Designing a nanobody against a CopG family regulator

A methionine sits in the loop between two helical stretches of this CopG family transcriptional regulator from Ruminococcus. The loop and helices together form the site for a 115-residue nanobody.

Target sequence: MSDVRIYCTDEYKKKIKIMAVKNGMTVSDMLLKIVNEAISEANDNESLQSELESINTVLSKNGGNMTAEERQKLKDRRNEIRKILQKD

Starting nanobody: QVQLQESGGGLVQPGGSLRLSCAASGSISKINYFGWYRQPPGKQREWVATILSSGTAAYADSVKGRFAISRDNAKNTVYLQMNDLKPEDTAVYYCNAYYRGRDSWGQGTQVTVSS

Computed backbone of the complex, before any changes:
Amino acid sequence: MSDVRIYCTDEYKKKIKIMAVKNGMTVSDMLLKIVNEAISEANDNESLQSELESINTVLSKNGGNMTAEERQKLKDRRNEIRKILQKD
Amino acid sequence: QVQLQESGGGLVQPGGSLRLSCAASGSISKINYFGWYRQPPGKQREWVATILSSGTAAYADSVKGRFAISRDNAKNTVYLQMNDLKPEDTAVYYCNAYYRGRDSWGQGTQVTVSS
Repeated sequence: MSDVRIYCTDEYKKKIKIMAVKNGMTVSDMLLKIVNEAISEANDNESLQSELESINTVLSKNGGNMTAEERQKLKDRRNEIRKILQKD
Repeated sequence: QVQLQESGGGLVQPGGSLRLSCAASGSISKINYFGWYRQPPGKQREWVATILSSGTAAYADSVKGRFAISRDNAKNTVYLQMNDLKPEDTAVYYCNAYYRGRDSWGQGTQVTVSS
């Protein structure tokens, strides 16, 4: 069992406690849920960035040996990733 | 450093099938992509297929429709299903993995397509 501490104003601490009550949760459970959601989103973005790099590398190394259809499939996936990473 | 071990090569008649496997070890996280290359007798190594961590695959024109690359991320293993094999497919097949900006290569497995 471990702990993580945050430092904030008394007013902000009160806001956190009120939010937890409104959600029917302990402060700890609410904060863990929020942090887990943020960590999950960050991991998804890291995976997409990694795939983007992979596509660029594969196209650079092997694009000349692909059909136009195969190249376009990778380019379309690359564009999709770029839109996802830029949406917010 | 990633270490790669191919298996599944052999002698097969034209029109036959083989399935190559390549197991990766030494990586802590997911391999960025796997690939298969081949070196025909007396020729330069040539790219065959690549599969991304997402499962997206790309193929050289000469094998598209006959070969299928797949991966099992839990086992860090890549496969190459080779169907409708032709004498021109005779080569040493090399497994490739791209991990943290570096390519790693297996020692190769011989595929011979001969009547």

Every structure and binding outcome here is predicted rather than measured. Numbering runs sequentially along each chain, not by an antibody scheme.

At the start, binder Y33, T50, L52 and Y98 cover the target helix from S54 to V58, while binder W47 rests against target N62, N65 and M66. Polar links include binder N32 to target S50, binder S54 to target E51, and binder D103 to target K61. Every replacement is made in the binder, and each mutant is compared with the template, the best design so far.

Does S54Q make the nanobody a weaker binder of the target? No, predicted binding is about the same. Binder S54 in CDR2 hydrogen-bonds to target E51, whereas the longer glutamine lies against that residue instead. The two contacts appear to be of similar value, and the template stays as it is.

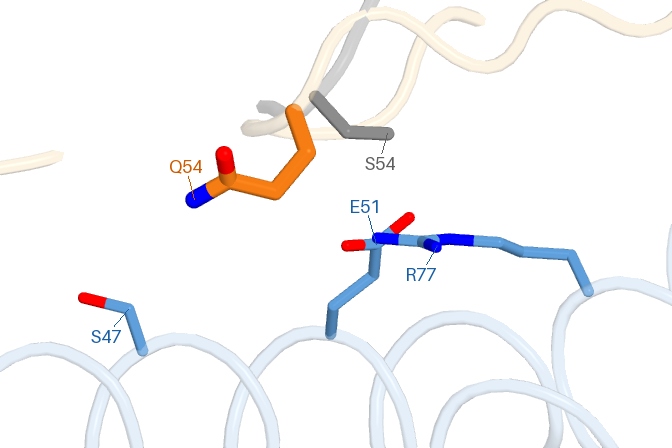
S54Q near target S47, E51 and R77, with the old side chain gray, the new one orange and target residues blue. The close-ups each come from a single predicted structure, whose polar contacts are dashed; the text follows the consensus of the predictions, so the two can differ.

Would you estimate that S54G improves, impairs or maintains binding? It likely maintains it. Glycine gives up the hydroxyl and only grazes target E51, which suggests that the serine's hydrogen bond contributes little. The template keeps serine.

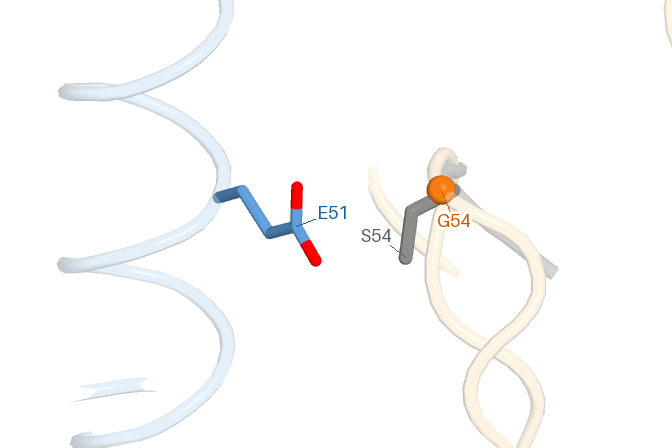
S54G beside target E51.

True or false: N32R+Y33S+A57K weakens binding? True, predicted binding is far weaker. In the template's CDR1, N32 hydrogen-bonds to target S50 and Y33 covers target S54, T57 and V58, while A57 in CDR2 bonds through its backbone to target K73. The mutant cannot be placed reliably on the target. Losing the aromatic ring is a plausible cause, but the two long, positive side chains may also matter.

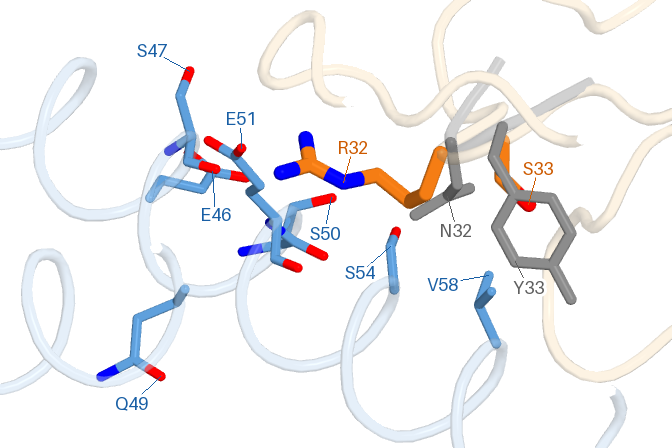
N32R and Y33S laid onto the template's pose, with target E46, S47, Q49, S50, E51, S54 and V58.

Does Y33G+T50L make this a weaker binder? Yes, it is predicted to be much weaker. Binder Y33 and T50, the latter in CDR2, both meet target V58, and changing them leaves no dependable model of the complex. Glycine removes a broad packing surface and leucine adds bulk nearby, so either could be responsible.

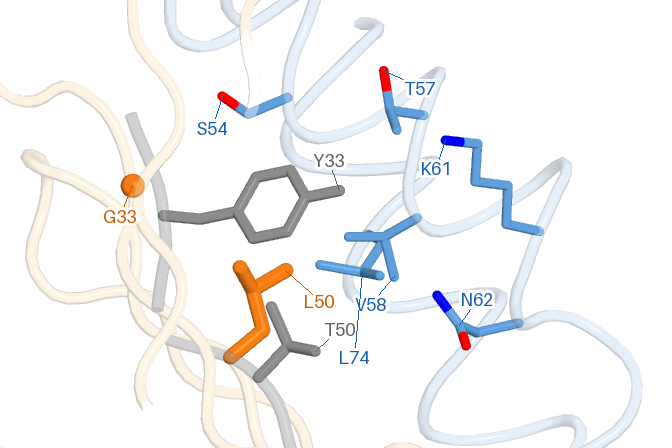
Y33G and T50L with target S54, T57, V58, K61, N62 and L74.

Is S54G+Y59I+D103S likely to improve, impair or maintain binding? It is predicted to impair it. Serine at binder 103 in CDR3 loses the salt bridge to target K61, and binder Y98 leaves target T57. Binder 59 in CDR2 makes only glancing contact before and after. Since S54G alone is tolerated, the lost charge pair is the leading suspect, though it is not isolated.

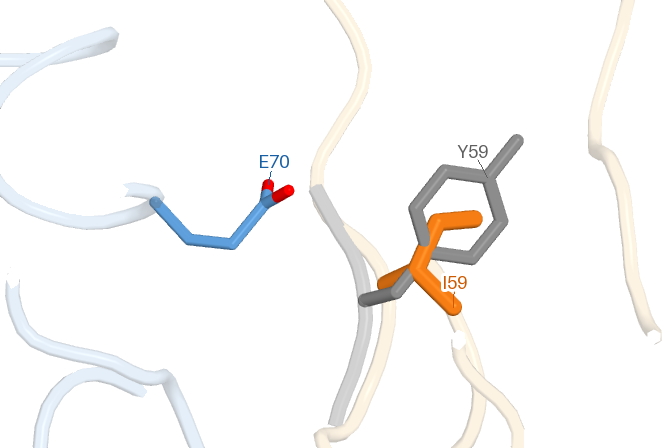
Y59I beside target E70.

True or false: N32D+L52F makes the nanobody a weaker binder? False, it is predicted to be stronger, and it becomes the template. Binder L52 in CDR2 meets only target I55, but phenylalanine spreads across target E51, S54, I55, V58 and L74. Binder A58 also settles against target L74, while D32 preserves the hydrogen bond to target S50. A ring covering hydrophobic residues on both helices probably explains the gain, although the aspartate may contribute.

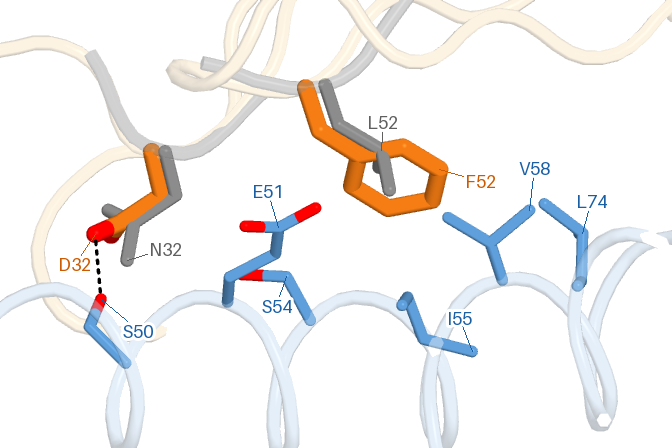
L52F and N32D with target S50, E51, S54, I55, V58 and L74.

Does S53R weaken binding? No, computed binding hardly changes. Binder S53 in CDR2 has no stable partner, and arginine only brushes target S47 and S50. Binder Y37 loses its hydrogen bond to target N62, and binder T50 its contact with target V58, at no evident net cost. The template is retained.

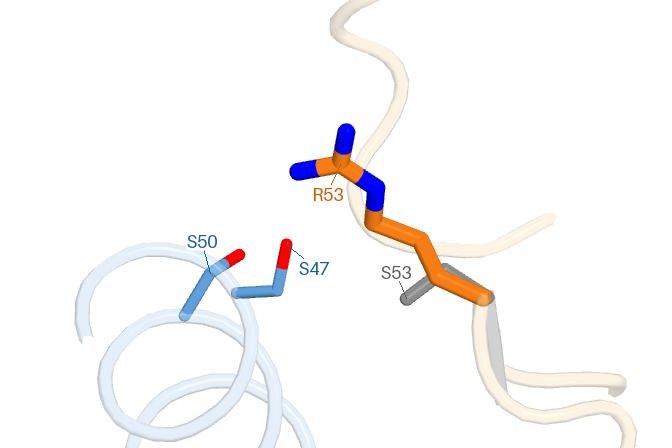
S53R near target S47 and S50.

Should T50Q improve, impair or maintain binding? The prediction is that it impairs it. Glutamine keeps threonine's contact with target V58 and adds a hydrogen bond to target N62, so the contacts do not explain the decline. An extra hydrogen bond need not make a better design.

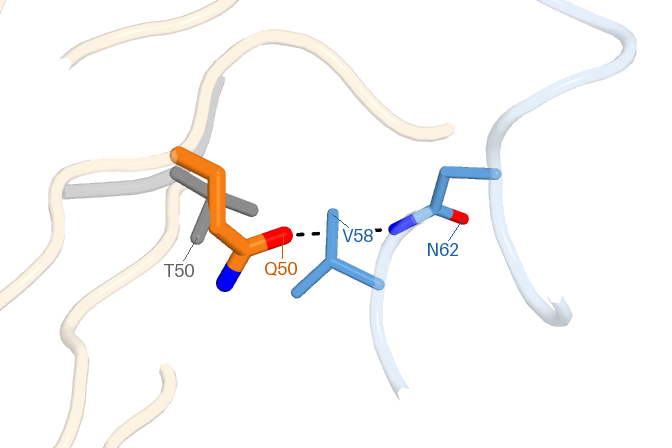
T50Q with target V58 and N62.

True or false: D32N+T56Y weakens binding? True, modelled binding is weaker. Binder T56 in CDR2 only skims the target, whereas tyrosine lies against target K73, L74 and R77 and hydrogen-bonds to the K73 backbone. Binder 32 still bonds to target S50, but F52 loses touch with target E51. The cost could come from accommodating the new ring or from removing the aspartate's charge.

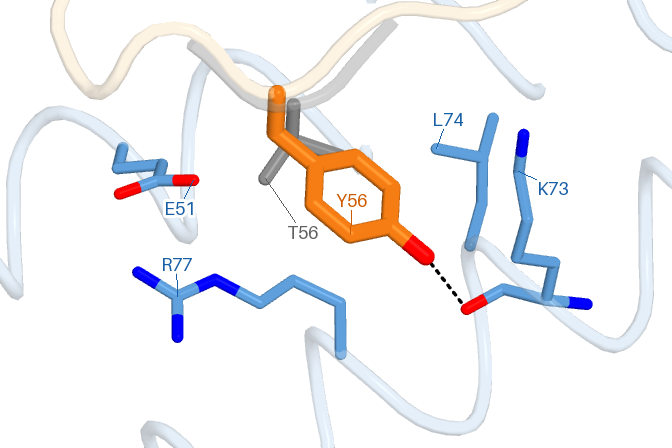
T56Y with target E51, K73, L74 and R77.

Does S53R+A57T+R100N make this a weaker binder? No, it is predicted to be a stronger one, and all three replacements enter the template. Binder R53 lightly touches target S47 and S50, binder 57 keeps its backbone bond to target K73, and binder 100 in CDR3 has no lasting contact in either form. Binder Y37, T50 and F52 lose their links to target N62, V58 and E51, respectively. These contacts leave the gain unexplained.

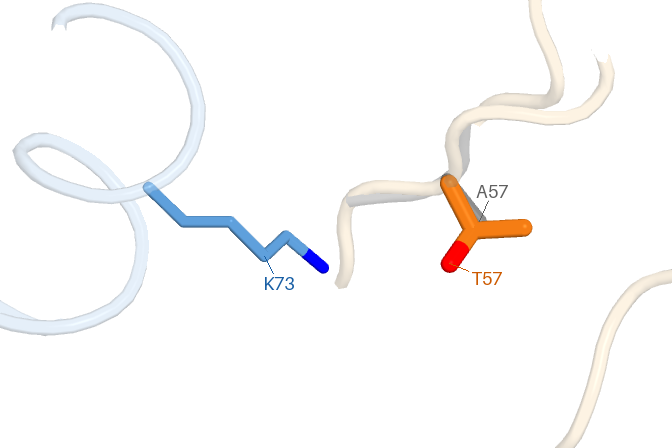
A57T beside target K73.

Would you expect T56L to improve, impair or maintain binding? It is predicted to improve it, and leucine is carried forward. In the current template, binder T56 hydrogen-bonds to target E51. Leucine trades that bond for packing against target K73, L74 and R77. Lysine and arginine have long hydrocarbon stems, so together with L74 they plausibly offer a good seat for a nonpolar side chain.

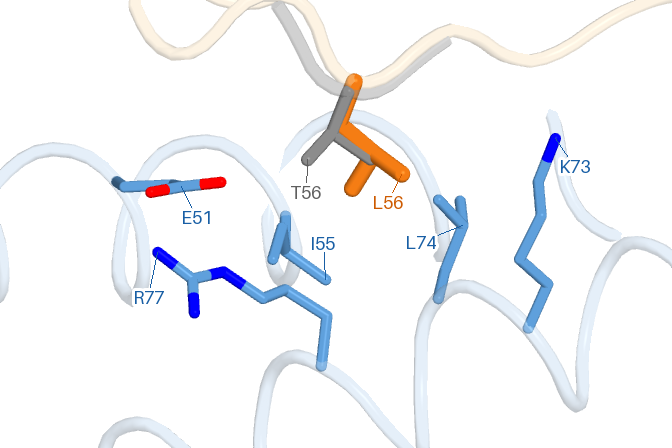
T56L with target E51, I55, K73, L74 and R77.

True or false: A58Y makes the nanobody a weaker binder? True, predicted binding falls sharply. The methyl group of binder A58 in CDR2 sits against target L74, and with tyrosine there no trustworthy bound arrangement emerges. The space is probably too tight for a ring.

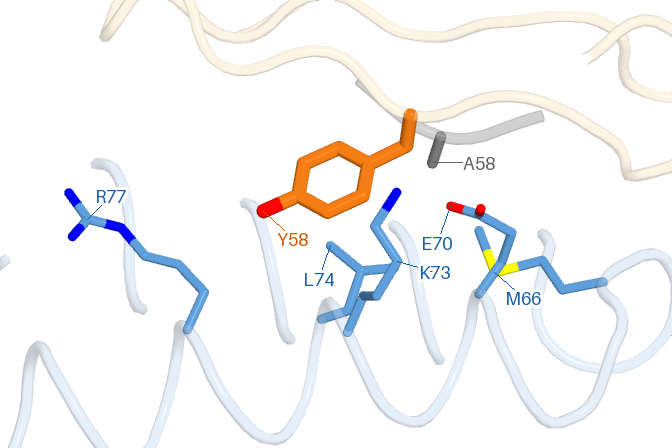
A58Y with target M66, E70, K73, L74 and R77.

Does Y59K weaken binding? No, predicted binding stays about level. Binder Y59 now makes a backbone hydrogen bond to target E70, while lysine only grazes target M66 and E70. Framework K64 also loses its packing and salt bridge with target E70, but binder L56 gains contact with target I55, perhaps compensating. The template keeps tyrosine.

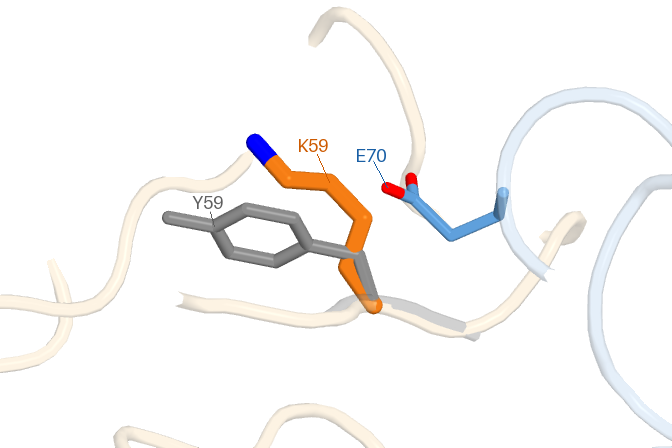
Y59K beside target E70.

Is D32T+T57G+A58S likely to improve, impair or maintain binding? It is expected to impair it. Binder 32 switches its hydrogen bond from target S50 to target S54, and G57 keeps the backbone bond to target K73. Binder S58 stays against target L74 and adds a bond to E70. Binder F52 regains target E51, but L56 slips off target L74. That slip or glycine's flexibility may be the cost, though no one replacement can be blamed.

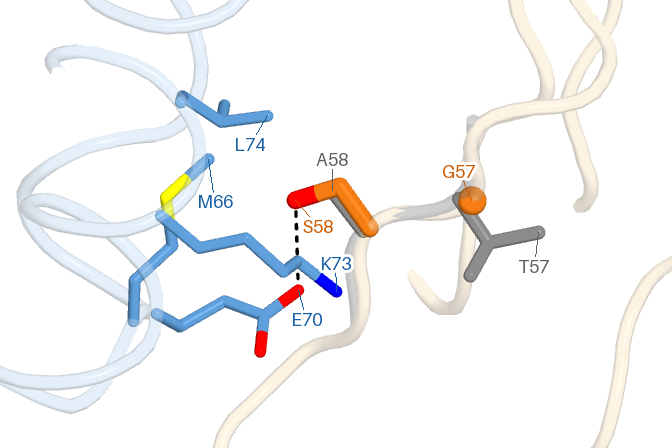
A58S and T57G with target M66, E70, K73 and L74.

True or false: L56Y+A58L+Y98H weakens binding? True, computed binding is far weaker. Binder L58 still meets target L74 and H98 in CDR3 still meets target T57, but Y56 lies on target E51 and R77, away from K73 and L74. The nanobody shifts, gaining some contacts while losing its hydrogen bonds to target S50 and K73 and the contact of its W47 with target N62. Added bulk at binder 56 and 58 may push it out of place.

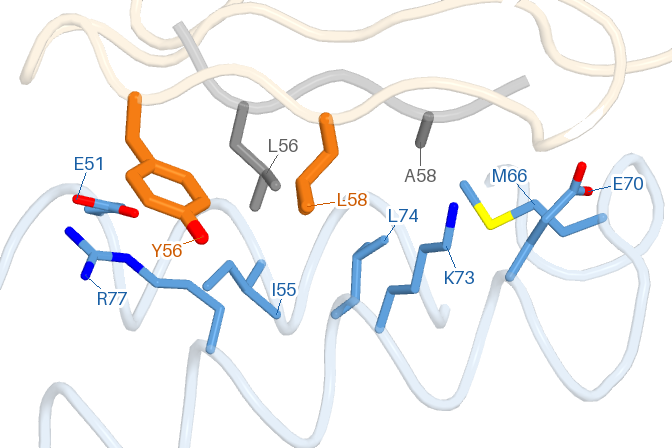
L56Y and A58L with target E51, I55, M66, E70, K73, L74 and R77.

Does Y59F make this a weaker binder? No, modelled binding is essentially unchanged. The hydrogen bond to target E70 comes from the binder's backbone and survives removal of the tyrosine hydroxyl, which seems dispensable. The template is kept.

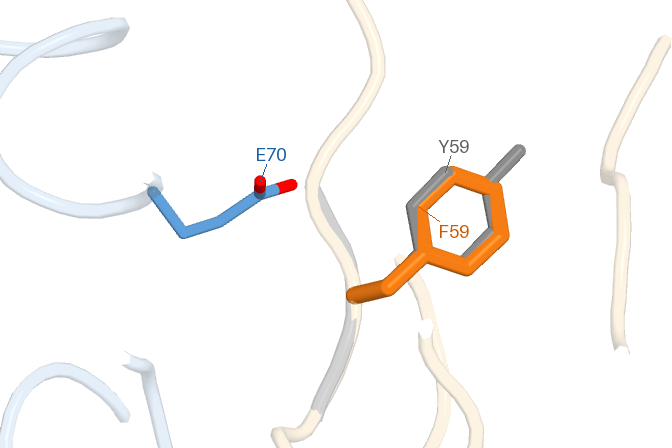
Y59F beside target E70.

Would you estimate that L56F+Y59K+Y98A improves, impairs or maintains binding? It is predicted to impair it. Binder F56 keeps leucine's contacts with target K73, L74 and R77, and K59 keeps the backbone bond to target E70. Binder K64 moves from target E70 to E69, and A98 no longer reaches target T57. With Y59K tolerated alone, the missing ring at 98 is a reasonable explanation, although phenylalanine may also fit less well.

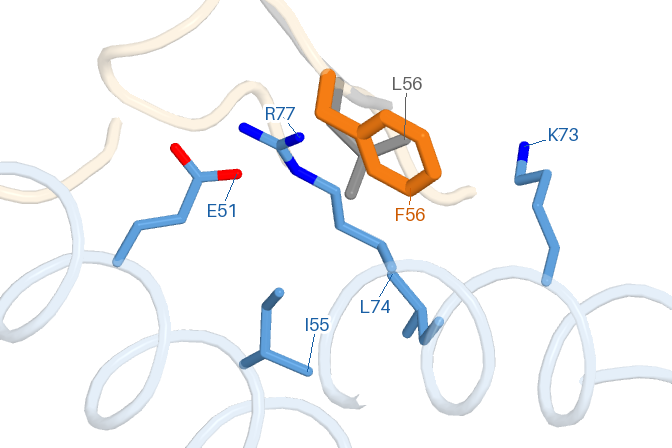
L56F with target E51, I55, K73, L74 and R77.

True or false: Y33S+S54T+L56I makes the nanobody a weaker binder? True, it is predicted to be much weaker. The replacements alter the ring covering target S54, T57 and V58, the serine bonded to target E51, and the leucine on target K73, L74 and R77. The mutant's placement is too uncertain to assign new contacts. Every mutant lacking binder Y33 behaves this way, which points to that ring without isolating it.

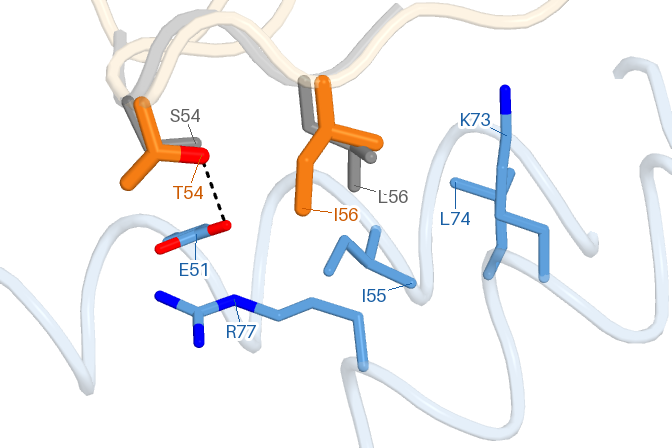
L56I and S54T with target E51, I55, K73, L74 and R77.

Does Y59T+D103I weaken binding? Yes, predicted binding is weaker. Binder T59 retains the backbone bond to target E70, and binder D61 gains contact with target M66, but isoleucine cannot form the salt bridge to target K61. Binder Y98 again leaves target T57, as it does in the mutant carrying D103S. This suggests that the aspartate helps hold CDR3 against the helix.

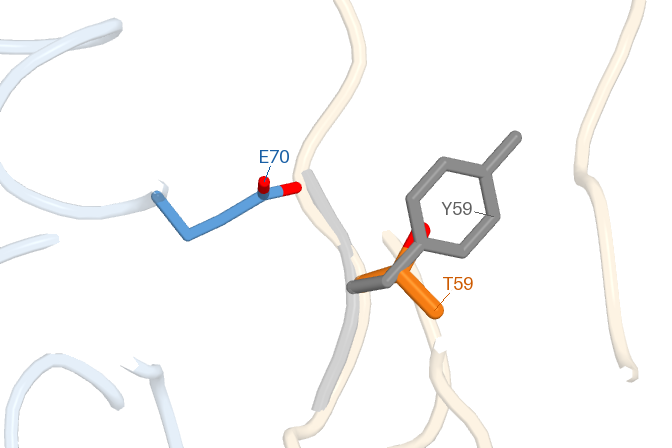
Y59T beside target E70.

The best design is the template reached with T56L, carrying N32D+L52F+S53R+T56L+A57T+R100N. It is predicted to bind far better than the starting nanobody, with moderate confidence in the modelled interface.

Final nanobody: QVQLQESGGGLVQPGGSLRLSCAASGSISKIDYFGWYRQPPGKQREWVATIFRSGLTAYADSVKGRFAISRDNAKNTVYLQMNDLKPEDTAVYYCNAYYNGRDSWGQGTQVTVSS

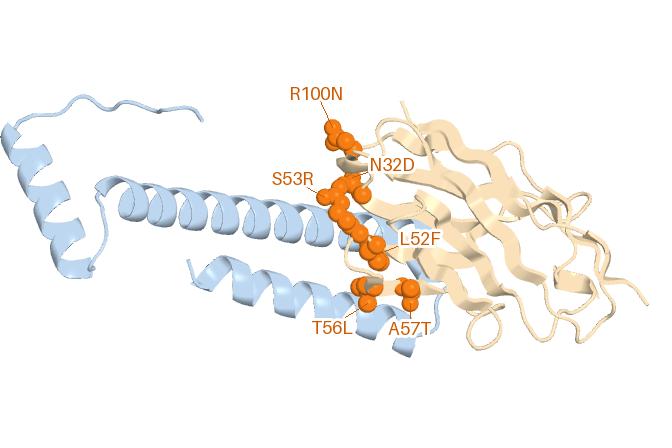
The final complex, with the target pale blue, the binder pale orange and side chains that differ from the start as orange spheres.

The predictions favor a binder that covers the target's hydrophobic I55, V58 and L74 with well-fitted side chains. On the binder, that means tyrosine at 33, phenylalanine at 52, leucine at 56 and a small alanine at 58, with single replacements supporting only the last two. They also favor keeping binder Y98 on target T57 and an acidic D103 opposite target K61. Around this core, binder D32 bonds to target S50, and framework W47 and D61 hold the region around the target's methionine loop.

Binder positions 53, 54 and 59 tolerate the single replacements tried. The changes to avoid, by these predictions, are bulk at 58, glutamine at 50, and combinations that remove the tyrosine at 33 or 98 or the charge at 103.